User: My target is a phosphate ABC transporter substrate-binding protein from Pseudoalteromonas: MRAFIITCALYALLSAVAYGQEKIAVIVNKANPTQSLTTKQLVDLYMGRLIAFPSGEHAAPLDMQPDSLLREQFYQGLTKRPIGSINAYWSRVKFSGHAKPPLTMASSAEVIKRVREIDNAIGYVKLKEVTNDVKVVYTLVQ

The starting minibinder is: MLPRKERRKRYNYDVEFRMYSDEEKQEMIDEYKRNYDPDISDEEALADVYYDQLDEIFKQYFGPNYYEEEQ

In silico complex, binder last:
Amino acid sequence: MRAFIITCALYALLSAVAYGQEKIAVIVNKANPTQSLTTKQLVDLYMGRLIAFPSGEHAAPLDMQPDSLLREQFYQGLTKRPIGSINAYWSRVKFSGHAKPPLTMASSAEVIKRVREIDNAIGYVKLKEVTNDVKVVYTLVQ
Amino acid sequence: MLPRKERRKRYNYDVEFRMYSDEEKQEMIDEYKRNYDPDISDEEALADVYYDQLDEIFKQYFGPNYYEEEQ
């Protein structure tokens, strides 16, 4: 009985450590009527294939700096593709003018500020960085 | 995927075309109409060409069955 309880506690502790890995929240303005987005919608949006929220409002996607670990984690988790492939895609698409890439922000604080101020902004930050004045529409679990 | 007409409403087809001349655009329009739909407008044909080009680039980097695999 004691060995079983200790084993369950260790398993629960290991599970808690795994759950302690960083989660990424996709956020929009509180006034945005969108409540949630699917993975497919987010991939399409961040790869320039989709330009609007389900409401029909034009979306303004925000990105992190090119060498950001958060950016790499976001795109890899969202798309299941290496960041090098994402960067190569955008180099091709941007150069040819087939789509406009997401607007690069200097920090998560600037992402939150822009999302607070602009009704159609959409960005991503660490879940623990989310404030009460923005709305989470997707949570990426790695 | 949505039918082409519905996709034109929501998907990015109206990008600045810095790489194509007016003559090149007309050739793409004419080819599209010959191969797919001769009865649509030039504007609709060009929008479809732009969508198809972006979709082909996407498939090059993500694979032709990406959305079927990522359900």
């Amino acid at each position: 009985m004691r060995a079983f309880i200790i084993t369950c506690a260790l398993y629960a502790l290991l599970s808690a450590v795994a759950y302690g890995q960083e989660k990424i929240a996709v956020i929009v303005n509180k006034a945005n009527p969108t409540q949630s987005l699917t993975t497919k919608q987010l991939v399409d949006l961040y790869m320039g294939r989709l330009i609007a929220f389900p409401s029909g409002e034009h979306a303004a996607p925000l990105d992190m700096q090119p060498d950001s670990l958060l950016r790499e984690q976001f795109y890899q988790g969202l798309t299941k593709r290496p960041i090098g492939s994402i960067n190569a895609y955008w180099s091709r698409v941007k150069f040819s003018g087939h789509a406009k890439p997401p607007l690069t922000m200097a920090s998560s604080a600037e992402v939150i500020k822009r999302v607070r101020e602009i009704d159609n902004a959409i960005g991503y930050v660490k879940l623990k960085e989310v404030t009460n004045d923005v709305k989470v529409v997707y949570t990426l679990v790695q | 995927m949505l039918p082409r007409k519905e996709r034109r409403k929501r998907y990015n087809y109206d990008v600045e075309f810095r790489m194509y001349s007016d003559e090149e655009k007309q050739e793409m329009i004419d080819e599209y109409k010959r191969n797919y739909d001769p009865d649509i407008s030039d504007e609709e044909a060009l929008a479809d060409v732009y969508y198809d080009q972006l979709d082909e680039i996407f498939k090059q980097y993500f694979g032709p069955n990406y959305y079927e695999e990522e359900q």

How does it sit?

Advisor: Every structure and outcome here reflects a computed prediction rather than a measurement. The binder's third helix lays L54, I57, F58, Y61 and F62 across a patch including target M47, Y89 and V93, while D55 forms a salt bridge with target R49. Binder R10 and N12 pair with a target loop's backbone, and the fourth helix covers target V43. The best design so far is our reference.

User: Any binding penalty from R10Y, F17N and Y50A? R10 bonds to target I51, F17 rests on target H98, and Y50 grazes it.

Advisor: None; the prediction is a bonus, and all three stay. Y10 keeps the backbone bond, adds another to target A52 and lies against target P54 and G56. N17 meets target G97, while A50 has no steady partner. The ring's broader hold on the loop may help, though no replacement is isolated.

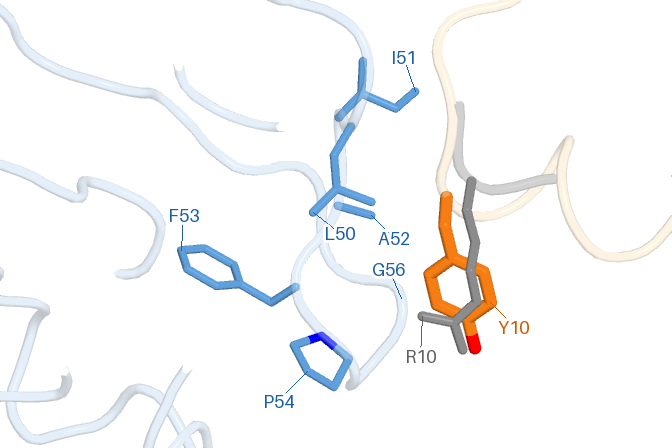
R10Y near target I51, A52, P54 and G56, with the old side chain gray, the new orange and target residues blue. Only one of the repeated predictions is pictured each time, with dashes for its possible hydrogen bonds; some don't hold up in repeat predictions, and the text doesn't count them.

User: Is the L54Y, F62W variant a poorer binder? L54 touches target R49 and V93; F62 nestles among target M47, T79, R81, I86 and Y89.

Advisor: Yes, it is predicted to be far poorer. No reliable pose emerges, perhaps because the larger rings crowd the patch.

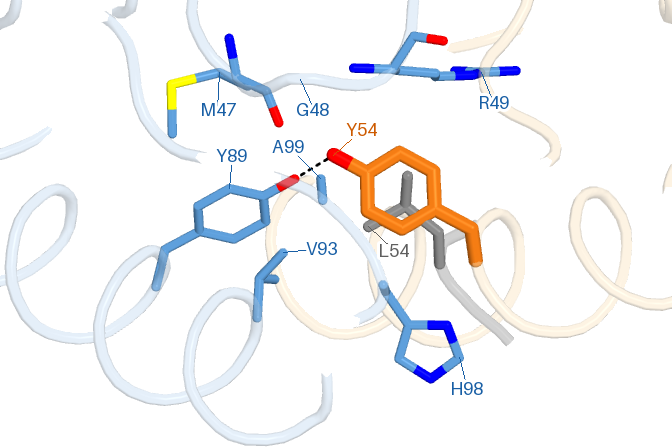
L54Y near target R49, Y89 and V93.

User: How does affinity compare with Y11W, N12D and M19Q? Y11 hydrogen-bonds to target D44, N12 to target G48, R49 and H98, and M19 skims target F95 and S96.

Advisor: It is expected to fall short of the reference. W11 and D12 only brush target I51, Q19 has no lasting contact, and Y10 loses its backbone pairing. The loop's hydrogen-bond network probably matters.

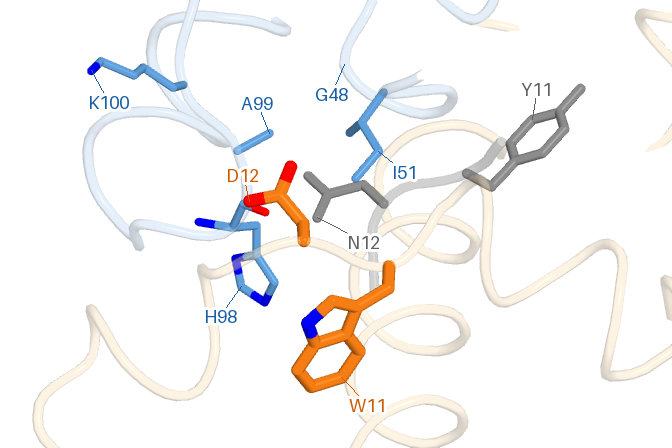
Y11W and N12D near target G48, I51 and H98, with the old binder overlaid on the new pose.

User: True or false: R18Q, Q53G and F62D strengthen binding. R18 and Q53 hydrogen-bond to target H98, and F62 sits against target M47 and I86.

Advisor: False; predicted binding is much weaker, with no dependable placement. Aspartate would put charge in a largely greasy site, and glycine may loosen the helix.

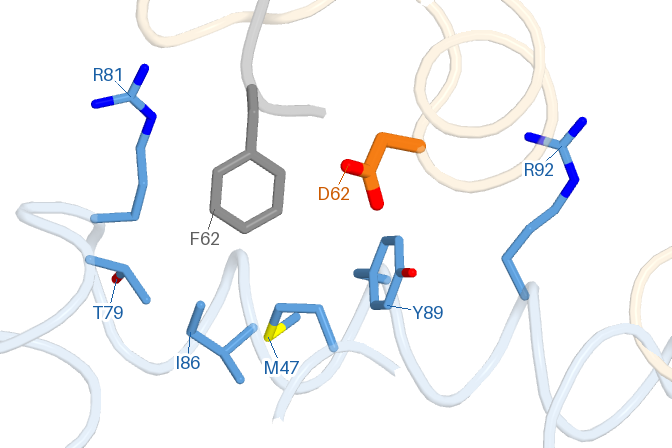
F62D near target M47, I86 and Y89, overlaid on the earlier pose.

User: Do M19H and L54N cost anything? M19 grazes target F95 and S96, while L54 leans on target R49 and V93.

Advisor: No, modelled binding improves, making this the reference. H19 has no steady contact, N54 skims target H98, and I57 gains target V93. These contacts hardly explain the improvement.

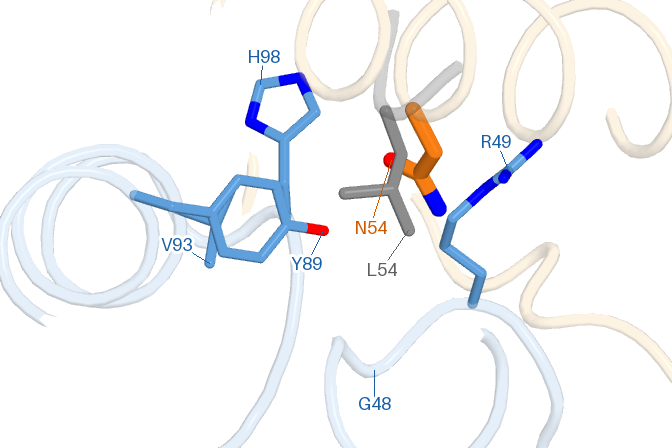
L54N near target R49, V93 and H98.

User: Is binding poorer with N12G, Y61R and F62Y? N12 bonds to the target loop, Y61 covers target A88, Y89 and R92, and F62 also meets target Y89.

Advisor: Yes, far poorer in the prediction, which finds no trustworthy pose. Glycine removes side-chain bonding, arginine may repel target R92, and the added hydroxyl may fit badly.

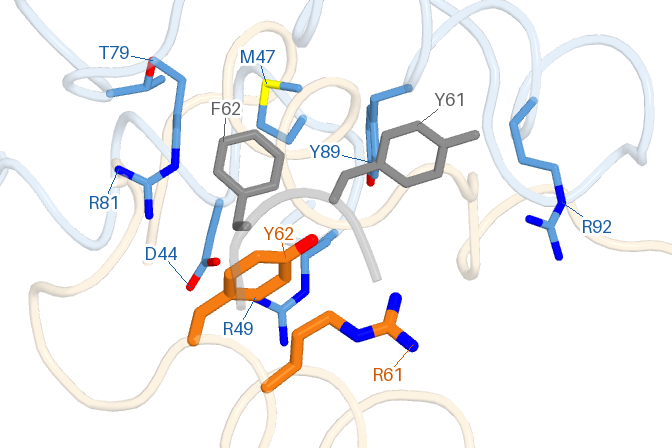
F62Y and Y61R near target M47, Y89 and R92, overlaid on the earlier pose.

User: Where do Y51E and Y61L leave affinity? Y51 hydrogen-bonds to target R49, and Y61 spans target A88, Y89 and R92.

Advisor: Far below the reference, as computed. E51 finds no steady partner, and L61 retains only target Y89. Leucine probably covers this helix less well than a ring, though the lost bond may also count.

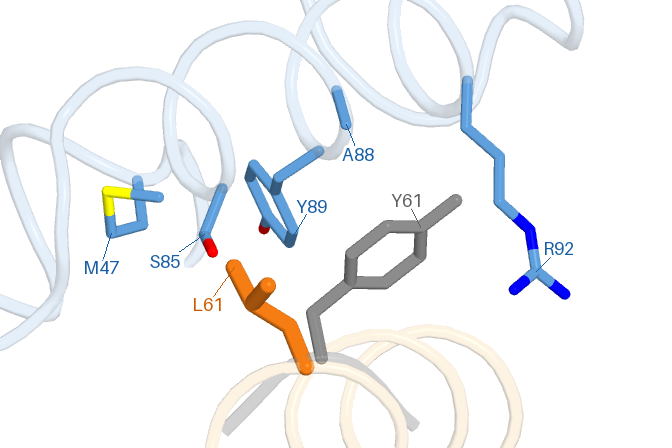
Y61L near target A88, Y89 and R92.

User: True or false: N12D, R18P and E70L improve binding. N12 bonds to target G48, R49 and H98, R18 touches target H98, and E70 has no regular partner.

Advisor: False; predicted binding drops sharply. D12 touches target I51 but loses its hydrogen bonds, P18 disengages, and L70 reaches target T39. Aspartate lacks asparagine's side-chain hydrogen-bond donor, which may explain part of the loss.

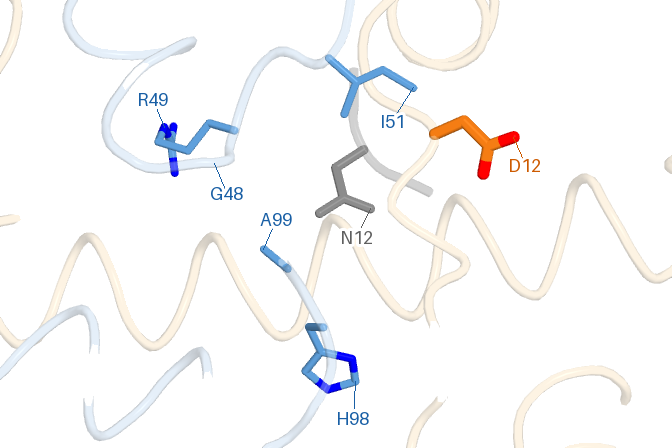
N12D near target G48, R49 and I51.

User: Any penalty from R18P alone, where arginine lies against target H98?

Advisor: Yes, a predicted penalty, smaller than in the previous trial. P18 loses that contact, although N17 gains a bond to target S96. Proline may also constrain the binder's loop awkwardly.

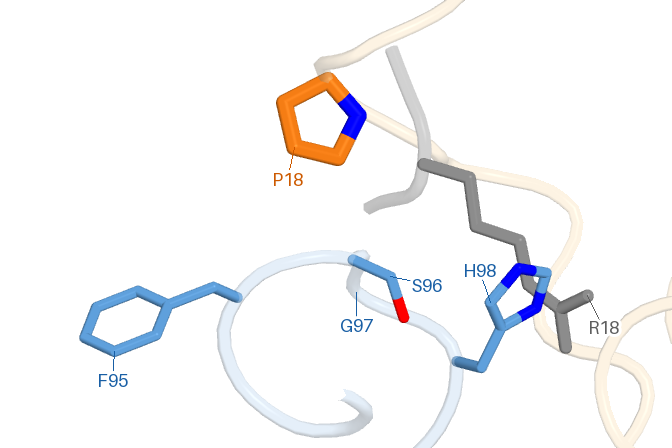
R18P near target S96, G97 and H98.

User: Do N17D, R18A and Y51A make a poorer binder? The old residues contact target G97, H98 and R49, respectively.

Advisor: Yes, a much poorer one in the model. The pose shifts, D17 only grazes target G97, neither alanine holds the target, and Y10 loses several loop contacts. Removing two long side chains plausibly unsettles the fit.

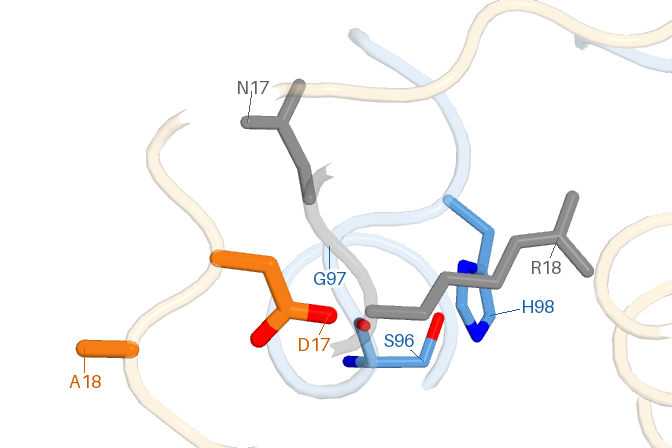
N17D and R18A near target S96, G97 and H98.

User: How does R18L compare, again replacing the arginine on target H98?

Advisor: It is predicted to outperform the reference and is kept. L18 still covers target H98, H19 now bonds to target F95's backbone, and K9 reaches target G56, although Y11 releases target D44. Leucine may suit because it preserves the packing that proline and alanine lose, without arginine's charge.

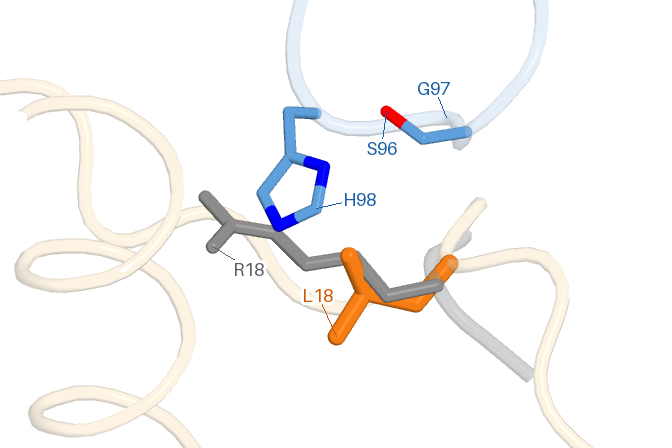
R18L near target G97 and H98.

User: True or false: K9Y, N17L and F58M tighten binding. K9 touches target G56, N17 skims target S96, G97 and K100, and F58 sits among target V43, M47, R49 and Y89.

Advisor: False; computed binding is far weaker, without a credible pose. Flexible methionine may fill the ring's space poorly, but the other replacements could share responsibility.

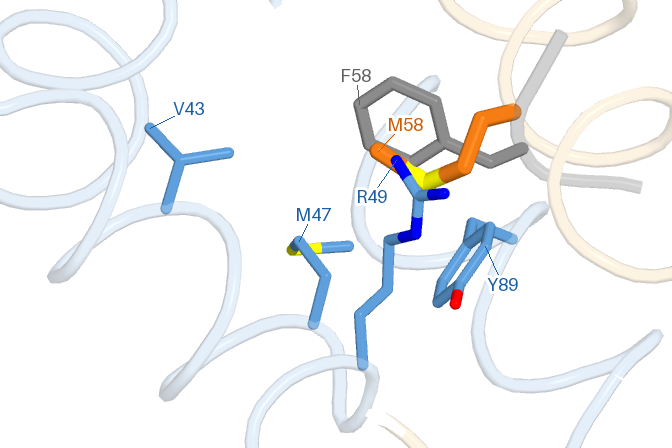
F58M near target V43, M47, R49 and Y89.

User: Is there a cost to H19M? H19 touches and hydrogen-bonds to target F95 and S96.

Advisor: Yes, a predicted cost. M19 keeps the backbone pairing with target S96 but loses target F95. Histidine's polar ring probably supplies a bond that methionine cannot.

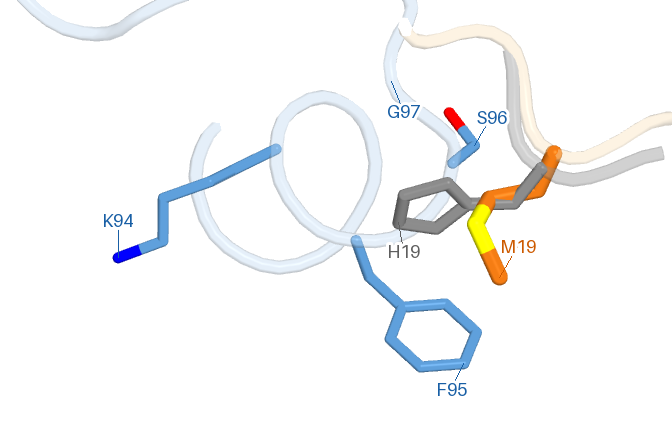
H19M near target F95 and S96.

User: Is A50M a poorer binder? A50 only just reaches target H98.

Advisor: Yes, it is modelled as poorer. M50 settles on target H98, but K9 loses target G56 and Y10 trades target P54 for other loop contacts. Bulk here may disturb the fit elsewhere, consistent with the earlier gain that included Y50A.

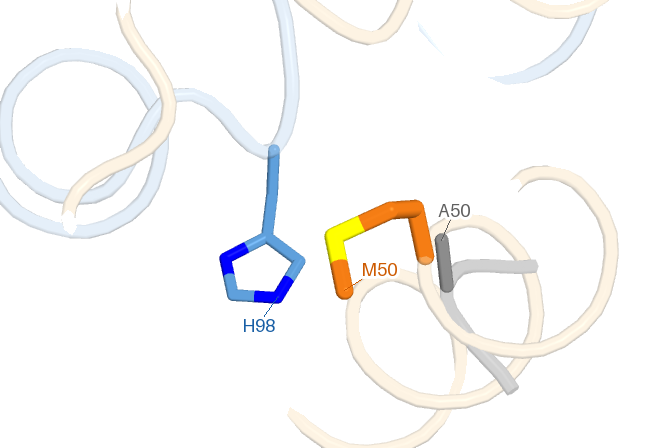
A50M near target H98.

User: How do K9N, D55H and F58Y fare? K9 meets target G56, D55 pairs with target R49, and F58 contacts target V43, M47, R49 and Y89.

Advisor: Predicted affinity falls far short of the reference. N9 merely brushes the target loop, H55 exchanges the salt bridge for a hydrogen bond and packing, and Y58 loses target V43. Lost charge pairing and a poorly accommodated hydroxyl are both plausible causes.

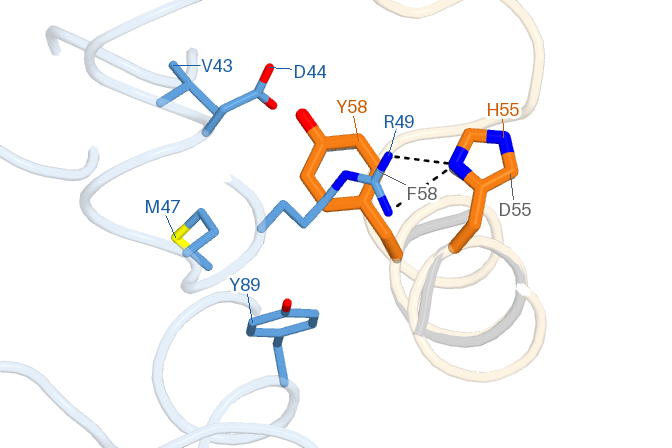
F58Y and D55H near target V43, M47 and R49.

User: True or false: N54L, K59H and Y67D strengthen binding. N54 bonds to target Y89 and touches target H98, K59 has no steady contact, and Y67 covers target K40 and V43 while bonding to target D44.

Advisor: True, predicted binding improves, and all three stay. L54 lies against target R49, V93 and H98, and H59 grazes target R49. D67 forms salt bridges with target K40 and R49, despite the like charge of target D44 nearby. Charge pairing may contribute; leucine's role is uncertain, since an earlier improvement removed it.

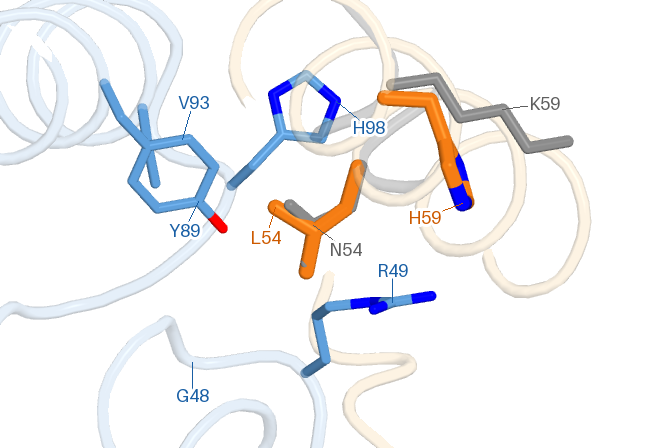
N54L and K59H near target R49, V93 and H98.

User: Which design is best overall?

Advisor: That one, predicted to bind far better than the start. It carries R10Y, F17N, R18L, M19H, Y50A, K59H and Y67D: MLPRKERRKYYNYDVENLHYSDEEKQEMIDEYKRNYDPDISDEEALADVAYDQLDEIFHQYFGPNYDEEEQ

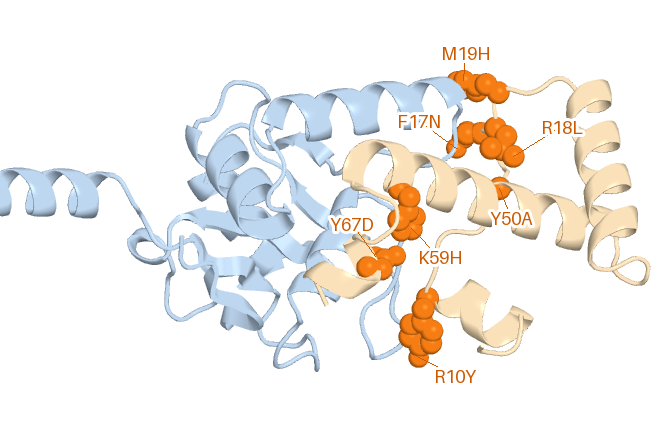
The final complex, target pale blue and binder pale orange, with side chains that differ from the start as orange spheres.

User: What does this target want from a binder?

Advisor: The predictions favor aromatic F58, Y61 and F62 on the patch around target M47 and Y89, with acidic D55 and D67 near target R49. Along the target loop, they favor a ring at binder position 10 and an amide at 12. These preferences come from grouped replacements.

Single replacements support leucine at binder position 18 against target H98, a hydrogen-bonding histidine at 19, and a small residue at 50. The predictions discourage proline at 18 and, less directly, aspartate at 12 or any of the tested changes to the size or polarity of the three central rings.